The binder covers a mostly helical surface near the C-terminus of its target, a phosphonate utilization associated transcriptional regulator from Rhodobacterales. This surface mixes aromatic and aliphatic side chains with polar and charged ones, and the binder is a 64-residue minibinder. Every structure and binding change here is a computational prediction, not an observation.

Target sequence: MNTVARELDAAQTVQDRLNVLCDVLCFRICTLRYPPGFRLSETALAEEFACSRTPLRRVLAWLEREELISSRQGVGTFVTALDASNLGQNFVVRSTLERAVVDIDPIDDPTPLVARFEDLQDRCARLKAQPGVSVFAELDMEAFDAFVEVTGNEALRQSCKSYYGRTTRHQLHSLAKDHVWLEAAYDNLCAHLSNMHSAVAAANLEAAAYYQIAYTRMIAP

Starting binder: MSSKERLRKIVEAIIEVYEEVGIIYNKDFSKRKLKRAEKAAKKDPSFKELYEKFKKIAKEAGII

Backbone model:
């Protein structure tokens, strides 16, 4: 809750502040805190983030280019619905980018990732006992954010995040409707996190990439 | 997506990991999916070829 304010206070450049705002709003959209059709208010967001209209409009323009929001002149700005016609294509691109993570500037030292995946693995195991869609979405996104750290190439990281954002709501759509699917999703995520932890602990980043691709394939249309 | 379609995707993904990196996907998860695949193959001959391939890699990996 106050984490956003802390990150904004710590930001040293205009671009860093914009990145924080983009990440916050992307998180809210991708975890369905802002569901499809949700109306965004520039005034309300400017007040919440204690920022002026100019940087906020840049953030909203970025979200629109990512197809996470859509603006209609004279009507407003709304979170997009999933476009089923492109979903399969977007999952193929997502998988391709995930494969590239170990081919392009892979990190030399995965030790920090070992602790991240251990934490996520433990949290998933505990939270599986009382599953919730919003909590699952947060764990899934944190797991993805940890995975993209395998590459040191910022352009690739951003491309991976873009296609995660274009695809992740597909999985969440069905979980809200059926508790059996939510339990299966936690089961899949826990297995995935166990795999990722083992792979990074062994410094086997190629295995980590193929585990990630397998996870993505399991949830694709 | 039906439960059978989902199981097929899971099994195919597990097989691909093994073929690409020589490591079985999460051992407990794979064992549970192998049991489900066996049951599905008995009911639906179109699933049998996939099950046999999965069983082969499970034996090679030492999980059965």

At the start, the binder's first helix lies along target Tyr210, Tyr211, Ala214, Arg217 and Met218. The following loop reaches target Asn195, and the second helix meets target Asp187, Asn188 and Ala191. Each round mutates the parent, meaning the best design so far.

## Round 1

Claim: Y25K+F29Y is predicted to bind better than the parent. Agree or disagree?

Result: Disagree; it is predicted to bind far worse. In the parent, binder Tyr25 rests against target Asn195, Tyr211 and Met218, and binder Phe29 against target Asp187, Asn188 and Ala191. The variant has no reliable pose. Lysine may suit the partly nonpolar surroundings of position 25 poorly, though the new hydroxyl at 29 could also matter.

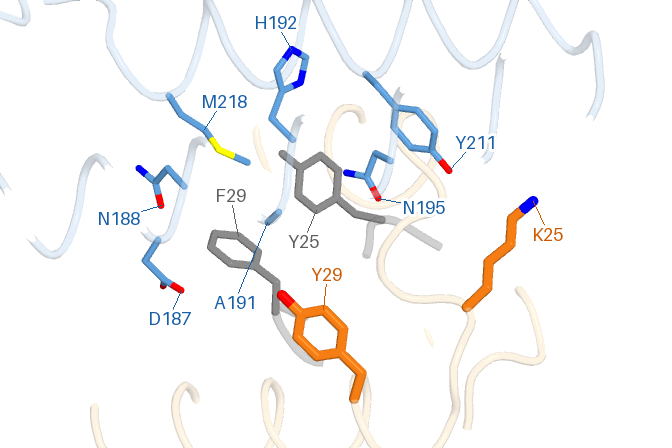
Y25K+F29Y laid onto the parent's pose near target Asp187, Asn195, Tyr211 and Met218, with old side chains gray, new ones orange and target residues blue. Each close-up shows one of several predicted models, with close polar atoms joined by dashes; the text counts only contacts that most of the models share.

## Round 2

Would S3A+E16F+F29W likely compromise the binder's hold on the target?

Result: Unlikely; the predicted hold tightens, and this becomes the parent. Binder Ala3 gains contact with target Trp181. Binder Phe16 gives up glutamate's salt bridge to target Arg217 but spreads across Tyr210, Ile213, Ala214 and Arg217. The larger binder Trp29 reaches target Met218 and hydrogen-bonds to Asp187. Burying more nonpolar surface plausibly helps, although no single mutation can take the credit.

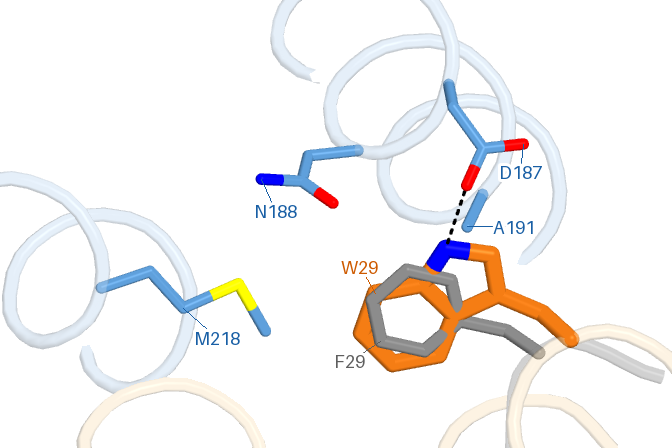
F29W beside target Asp187, Asn188, Ala191 and Met218.

## Round 3

How does I23Y+R32A+K33E change predicted affinity?

Result: It lowers the predicted affinity sharply. Binder position 23 only grazes the target before and after. Binder Arg32 and Lys33 lose their salt bridges to target Asp187, and the hydrogen bond from binder Trp29 goes too. Removing positive charge beside this aspartate is a likely cost.

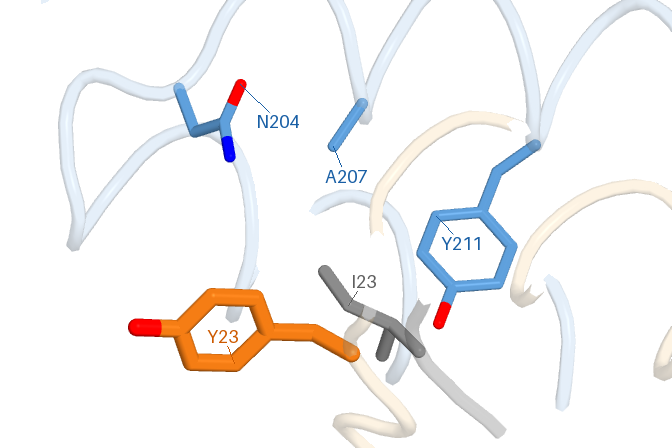
I23Y beside target Asn204, Ala207 and Tyr211.

## Round 4

How does K9F+V17S+V21L+Y25Q fare against the parent?

Result: It is predicted to fare much worse. In the parent, binder Lys9 hydrogen-bonds to the target backbone at Ala220 and Pro221, binder Val17 and Tyr25 touch target Tyr211, and binder Val21 touches target Tyr210. The variant cannot be placed with confidence. Phenylalanine cannot make lysine's side-chain hydrogen bonds, and polar serine and glutamine probably pack less well.

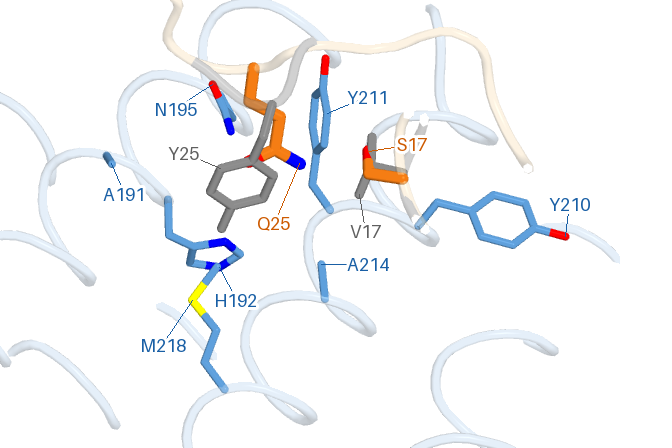
Y25Q+V17S laid onto the parent's pose near target Asn195, Tyr210, Tyr211 and Met218.

## Round 5

Can you tell whether F16R+R32K+K33I should gain or lose affinity?

Result: It loses a great deal of predicted affinity. Binder Arg16 retains only the contact with target Arg217, bringing like charges together. Binder positions 32 and 33 both let go of target Asp187, even though Lys32 is still positive. Repulsion, lost packing and lost salt bridges may all contribute.

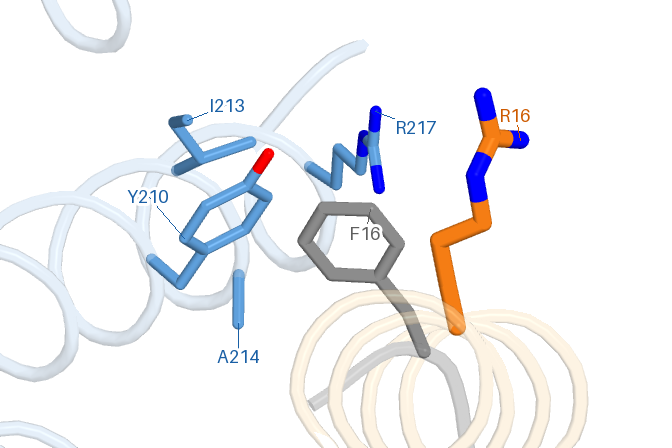
F16R beside target Tyr210, Ile213, Ala214 and Arg217.

## Round 6

A basic question: what does A3K+F16E+E20K+N26F do to predicted affinity?

Result: Predicted affinity drops steeply. No dependable pose emerges, so we can only reason from the parent. Charges replace binder Ala3, against target Trp181, and binder Phe16, on the patch around target Ile213, while binder position 20 reverses charge beside target Tyr210. Binder Asn26 loses the amide that bonds to target Asn195. The damage may have several sources.

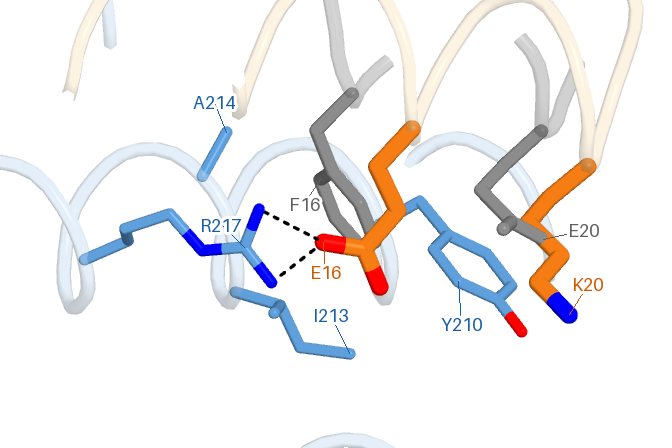
F16E+E20K with target Tyr210, Ile213, Ala214 and Arg217.

## Round 7

Claim: A3V+N26R is predicted to bind better than the parent. Agree or disagree?

Result: Disagree; modelled binding is far weaker. Binder Val3 still touches target Trp181. Binder Arg26 loses contact with target Ala191 and holds Asn195 only through a backbone hydrogen bond, while binder Tyr25 loses its own bond to that residue. Compact asparagine may fit this loop better, but these modest changes do not fully explain so large a drop.

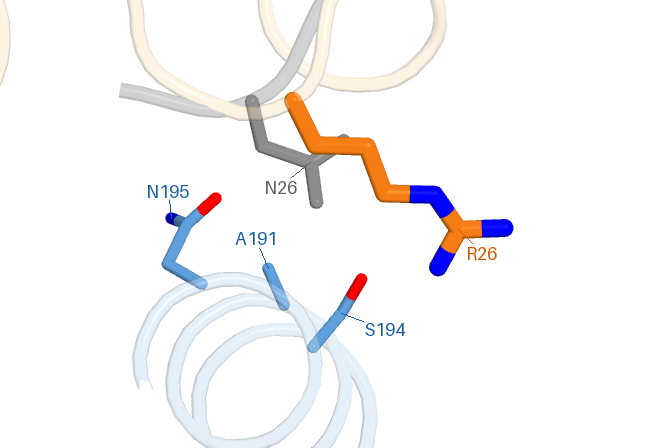
N26R beside target Ala191, Ser194 and Asn195.

## Round 8

Would K9T+Y25N likely compromise the binder's hold?

Result: Yes, the predicted hold weakens greatly. Binder Thr9 lacks lysine's hydrogen bonds to the target's tail. Binder Asn25 hydrogen-bonds to target Asn195 and Ser198 but gives up the ring's packing against Tyr211, Ala214 and Met218. The new polar contacts apparently cannot repay these losses.

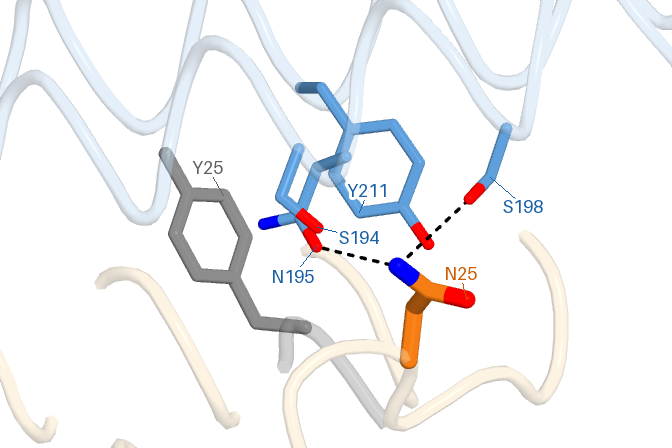
Y25N, with the parent laid onto the new pose, near target Asn195, Ser198 and Tyr211.

## Round 9

How does I10R+V21I change predicted affinity?

Result: It lowers computed affinity by a wide margin. In the parent, binder Ile10 sits against target Met218 and binder Val21 against target Tyr210; the variant's placement is uncertain. Valine to isoleucine is chemically mild, so the long, charged arginine at a nonpolar contact is the likelier cause, though it is not tested alone.

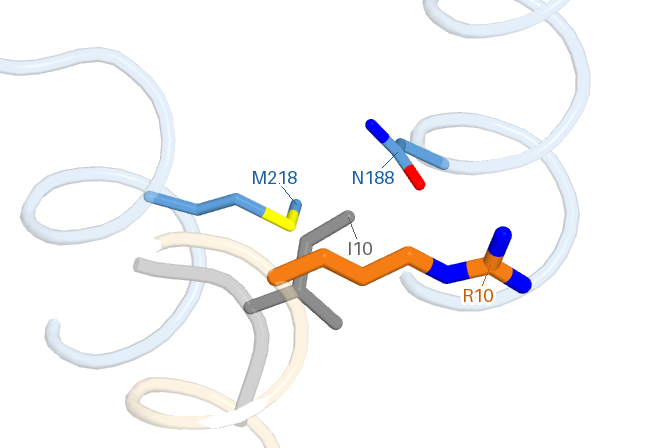
I10R with target Asn188 and Met218.

## Round 10

Briefly, how does R6M+Y25L+N26M+W29N fare against the parent?

Result: Its predicted binding is much poorer. Each replaced binder residue makes a hydrogen bond in the parent: Arg6 to target Ser174, Tyr25 (through backbone) and Asn26 to target Asn195, and Trp29 to target Asp187. The variant finds no convincing pose, perhaps because it sheds both polar groups and the rings that cover target Met218.

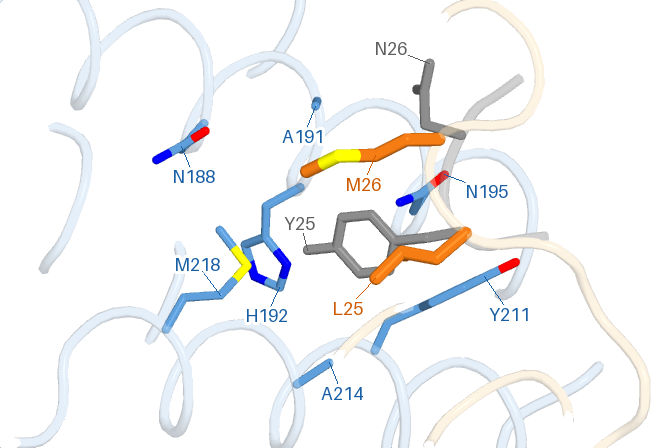
Y25L+N26M with target Ala191, Asn195, Tyr211 and Met218.

## Round 11

Can you tell whether E20K+V21L should gain or lose affinity?

Result: It gains predicted affinity and becomes the parent. Binder Lys20 lies against target Tyr210, as glutamate does, while the longer binder Leu21 keeps that contact and adds target Ala207. Fuller packing may explain the gain, as may the charge reversal. Each mutation appears earlier in a losing combination, so a poor combination need not condemn all its members.

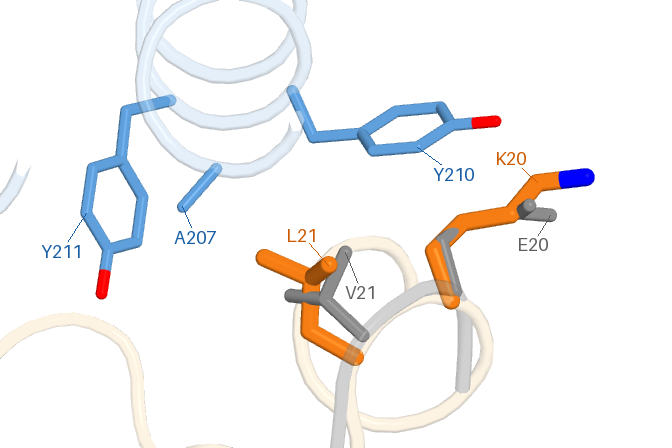
V21L+E20K beside target Ala207, Tyr210 and Tyr211.

## Round 12

A simple question: what does Y25K+W29Q do to predicted affinity?

Result: It reduces predicted affinity severely. Binder Lys25 hydrogen-bonds to target Ser198 but abandons Tyr211, Ala214 and Met218, and binder Gln29 makes no lasting contact. The binder shifts, and its Arg32 and Lys33 part from target Asp187. The rings therefore seem to help seat the whole binder.

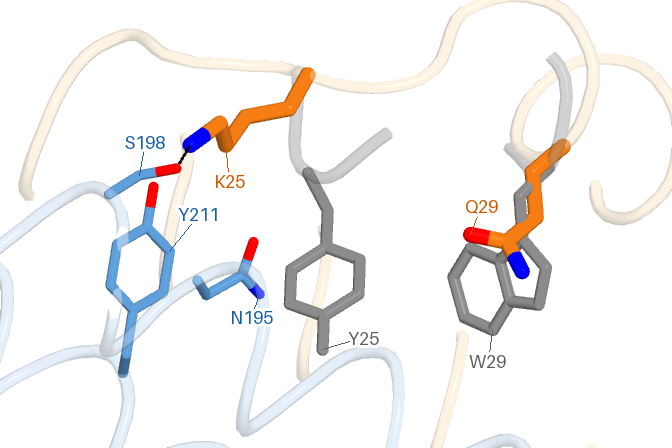
Y25K+W29Q, with the parent laid onto the new pose, near target Asn195, Ser198 and Tyr211.

## Round 13

Claim: I10V+V17M+Y25H is predicted to bind better than the parent. Agree or disagree?

Result: Disagree; predicted binding is about equal, and the parent stays. Binder Val10 still meets target Met218, and binder Met17 touches target Ala214 as well as Tyr211. Binder His25 trades tyrosine's contacts for packing against target Asn195 and Ser198, with a hydrogen bond to the serine. Its flat ring may be an adequate substitute, or gains and losses may cancel.

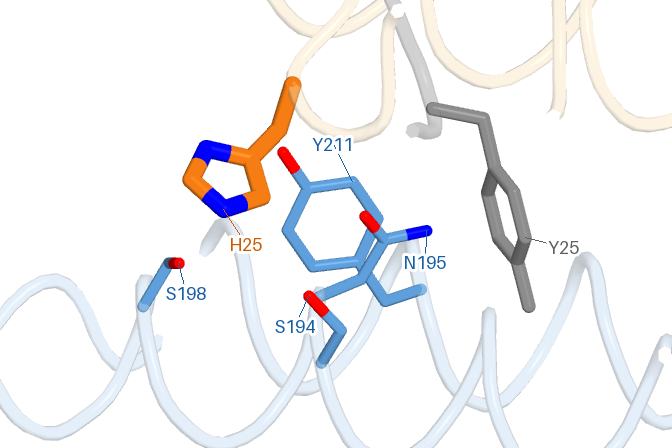
Y25H, with the parent laid onto the new pose, near target Ser194, Asn195, Ser198 and Tyr211.

## Round 14

Would F16G+R32K likely compromise the binder's hold?

Result: Yes, the modelled hold is far looser. No trustworthy pose remains. Glycine removes the binder ring that covers target Tyr210, Ile213, Ala214 and Arg217, and it tends to destabilize helices. Binder Lys32 may also miss target Asp187, as in round 5.

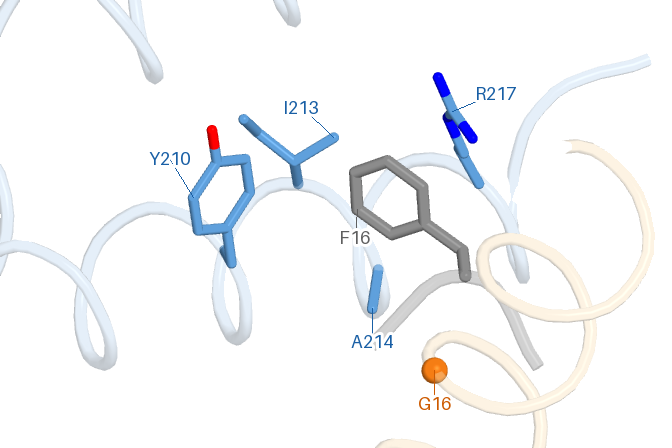
F16G laid onto the parent's pose near target Tyr210, Ile213, Ala214 and Arg217.

## Round 15

How does M1Q+I10V+Y25H+S30A change predicted affinity?

Result: It raises predicted affinity, and this becomes the parent. Binder Val10 keeps target Met218, and binder His25 lies against target Asn195 and Tyr211. Before and after, binder position 1 only brushes the target and position 30 has no stable contact. Elsewhere, binder Val17, Leu21 and Ile23 gain packing against target Tyr210, Glu206 and Ala207, respectively.

Round 13 shares I10V+Y25H, so the difference lies in adding M1Q+S30A, keeping binder Val17, or both. Alanine may steady the second helix, but the contacts do not settle this.

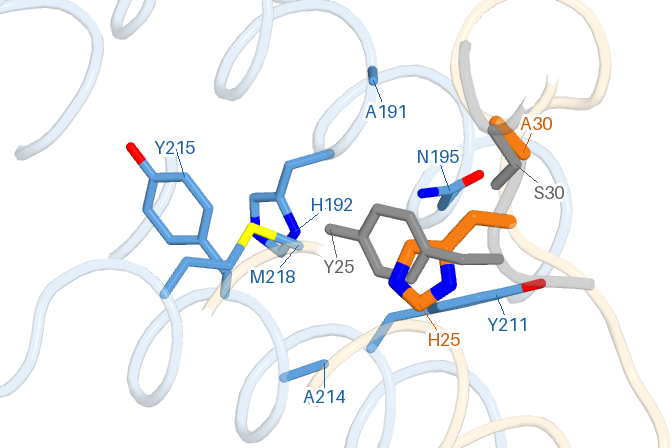
Y25H+S30A with target Ala191, Asn195, Tyr211 and Met218.

## Round 16

How does V10E+K20Y+R32V fare against the parent?

Result: It is predicted to fare far worse. Binder Glu10 gains a hydrogen bond to target Asn188 but puts a charge against Met218. Binder Tyr20 keeps target Tyr210, while binder Val32 loses the salt bridge to target Asp187. That loss and the cost of stripping water from a carboxylate plausibly outweigh the new bond.

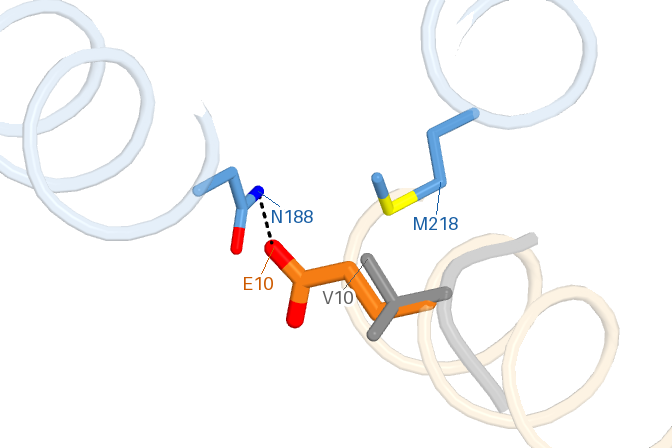
V10E beside target Asn188 and Met218.

## Round 17

Can you tell whether A13K+I24Y+R32K should gain or lose affinity?

Result: It loses heavily in predicted affinity. In the parent, binder Ala13 nestles against target Ala214 and Met218, binder Ile24 makes a backbone hydrogen bond to target Tyr211, and binder Arg32 pairs with target Asp187. The variant has no well-defined pose. Lysine may be too large for position 13, though the other mutations could share the blame.

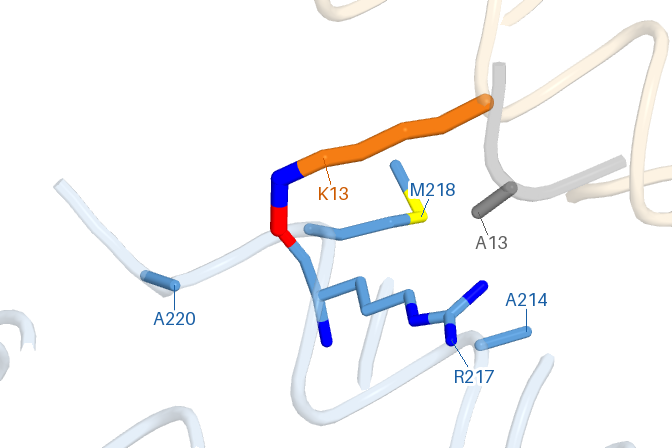
A13K with target Ala214, Arg217, Met218 and Ala220.

## The design and its target

The best design comes from round 15 and is predicted to bind far better than the start. It carries M1Q+S3A+I10V+E16F+E20K+V21L+Y25H+F29W+S30A.

Final binder: QSAKERLRKVVEAIIFVYEKLGIIHNKDWAKRKLKRAEKAAKKDPSFKELYEKFKKIAKEAGII

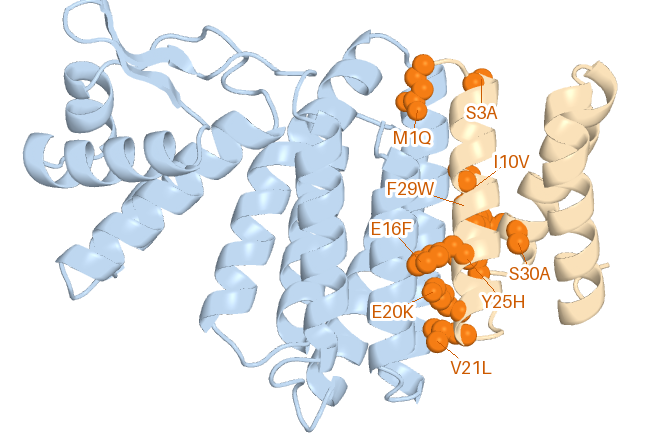
The whole final complex, with the target pale blue, the binder pale orange and side chains that differ from the start as orange spheres.

Because the mutations always come in groups, the preferences at single positions are inferences. Along the binder's first helix, the predictions favor a largely nonpolar face: valine or isoleucine at 10 and alanine at 13 against target Met218, phenylalanine at 16 across target Tyr210, Ile213 and Arg217, and a hydrophobic residue at 17 against target Tyr211. They also favor lysine at 20 together with leucine at 21 around target Tyr210, and keeping lysine at 9 near the target's tail.

In the binder's loop, they favor a ring, histidine or tyrosine, at 25 and asparagine at 26, both beside target Asn195. On the second helix, they favor tryptophan at 29, spanning target Asp187 and Met218, with arginine at 32 and lysine at 33 pairing with that aspartate.

The predictions argue against charge at binder positions 10 and 16, a long charged side chain at 13, losing the rings at 16, 25 or 29, and giving up the salt bridges to target Asp187.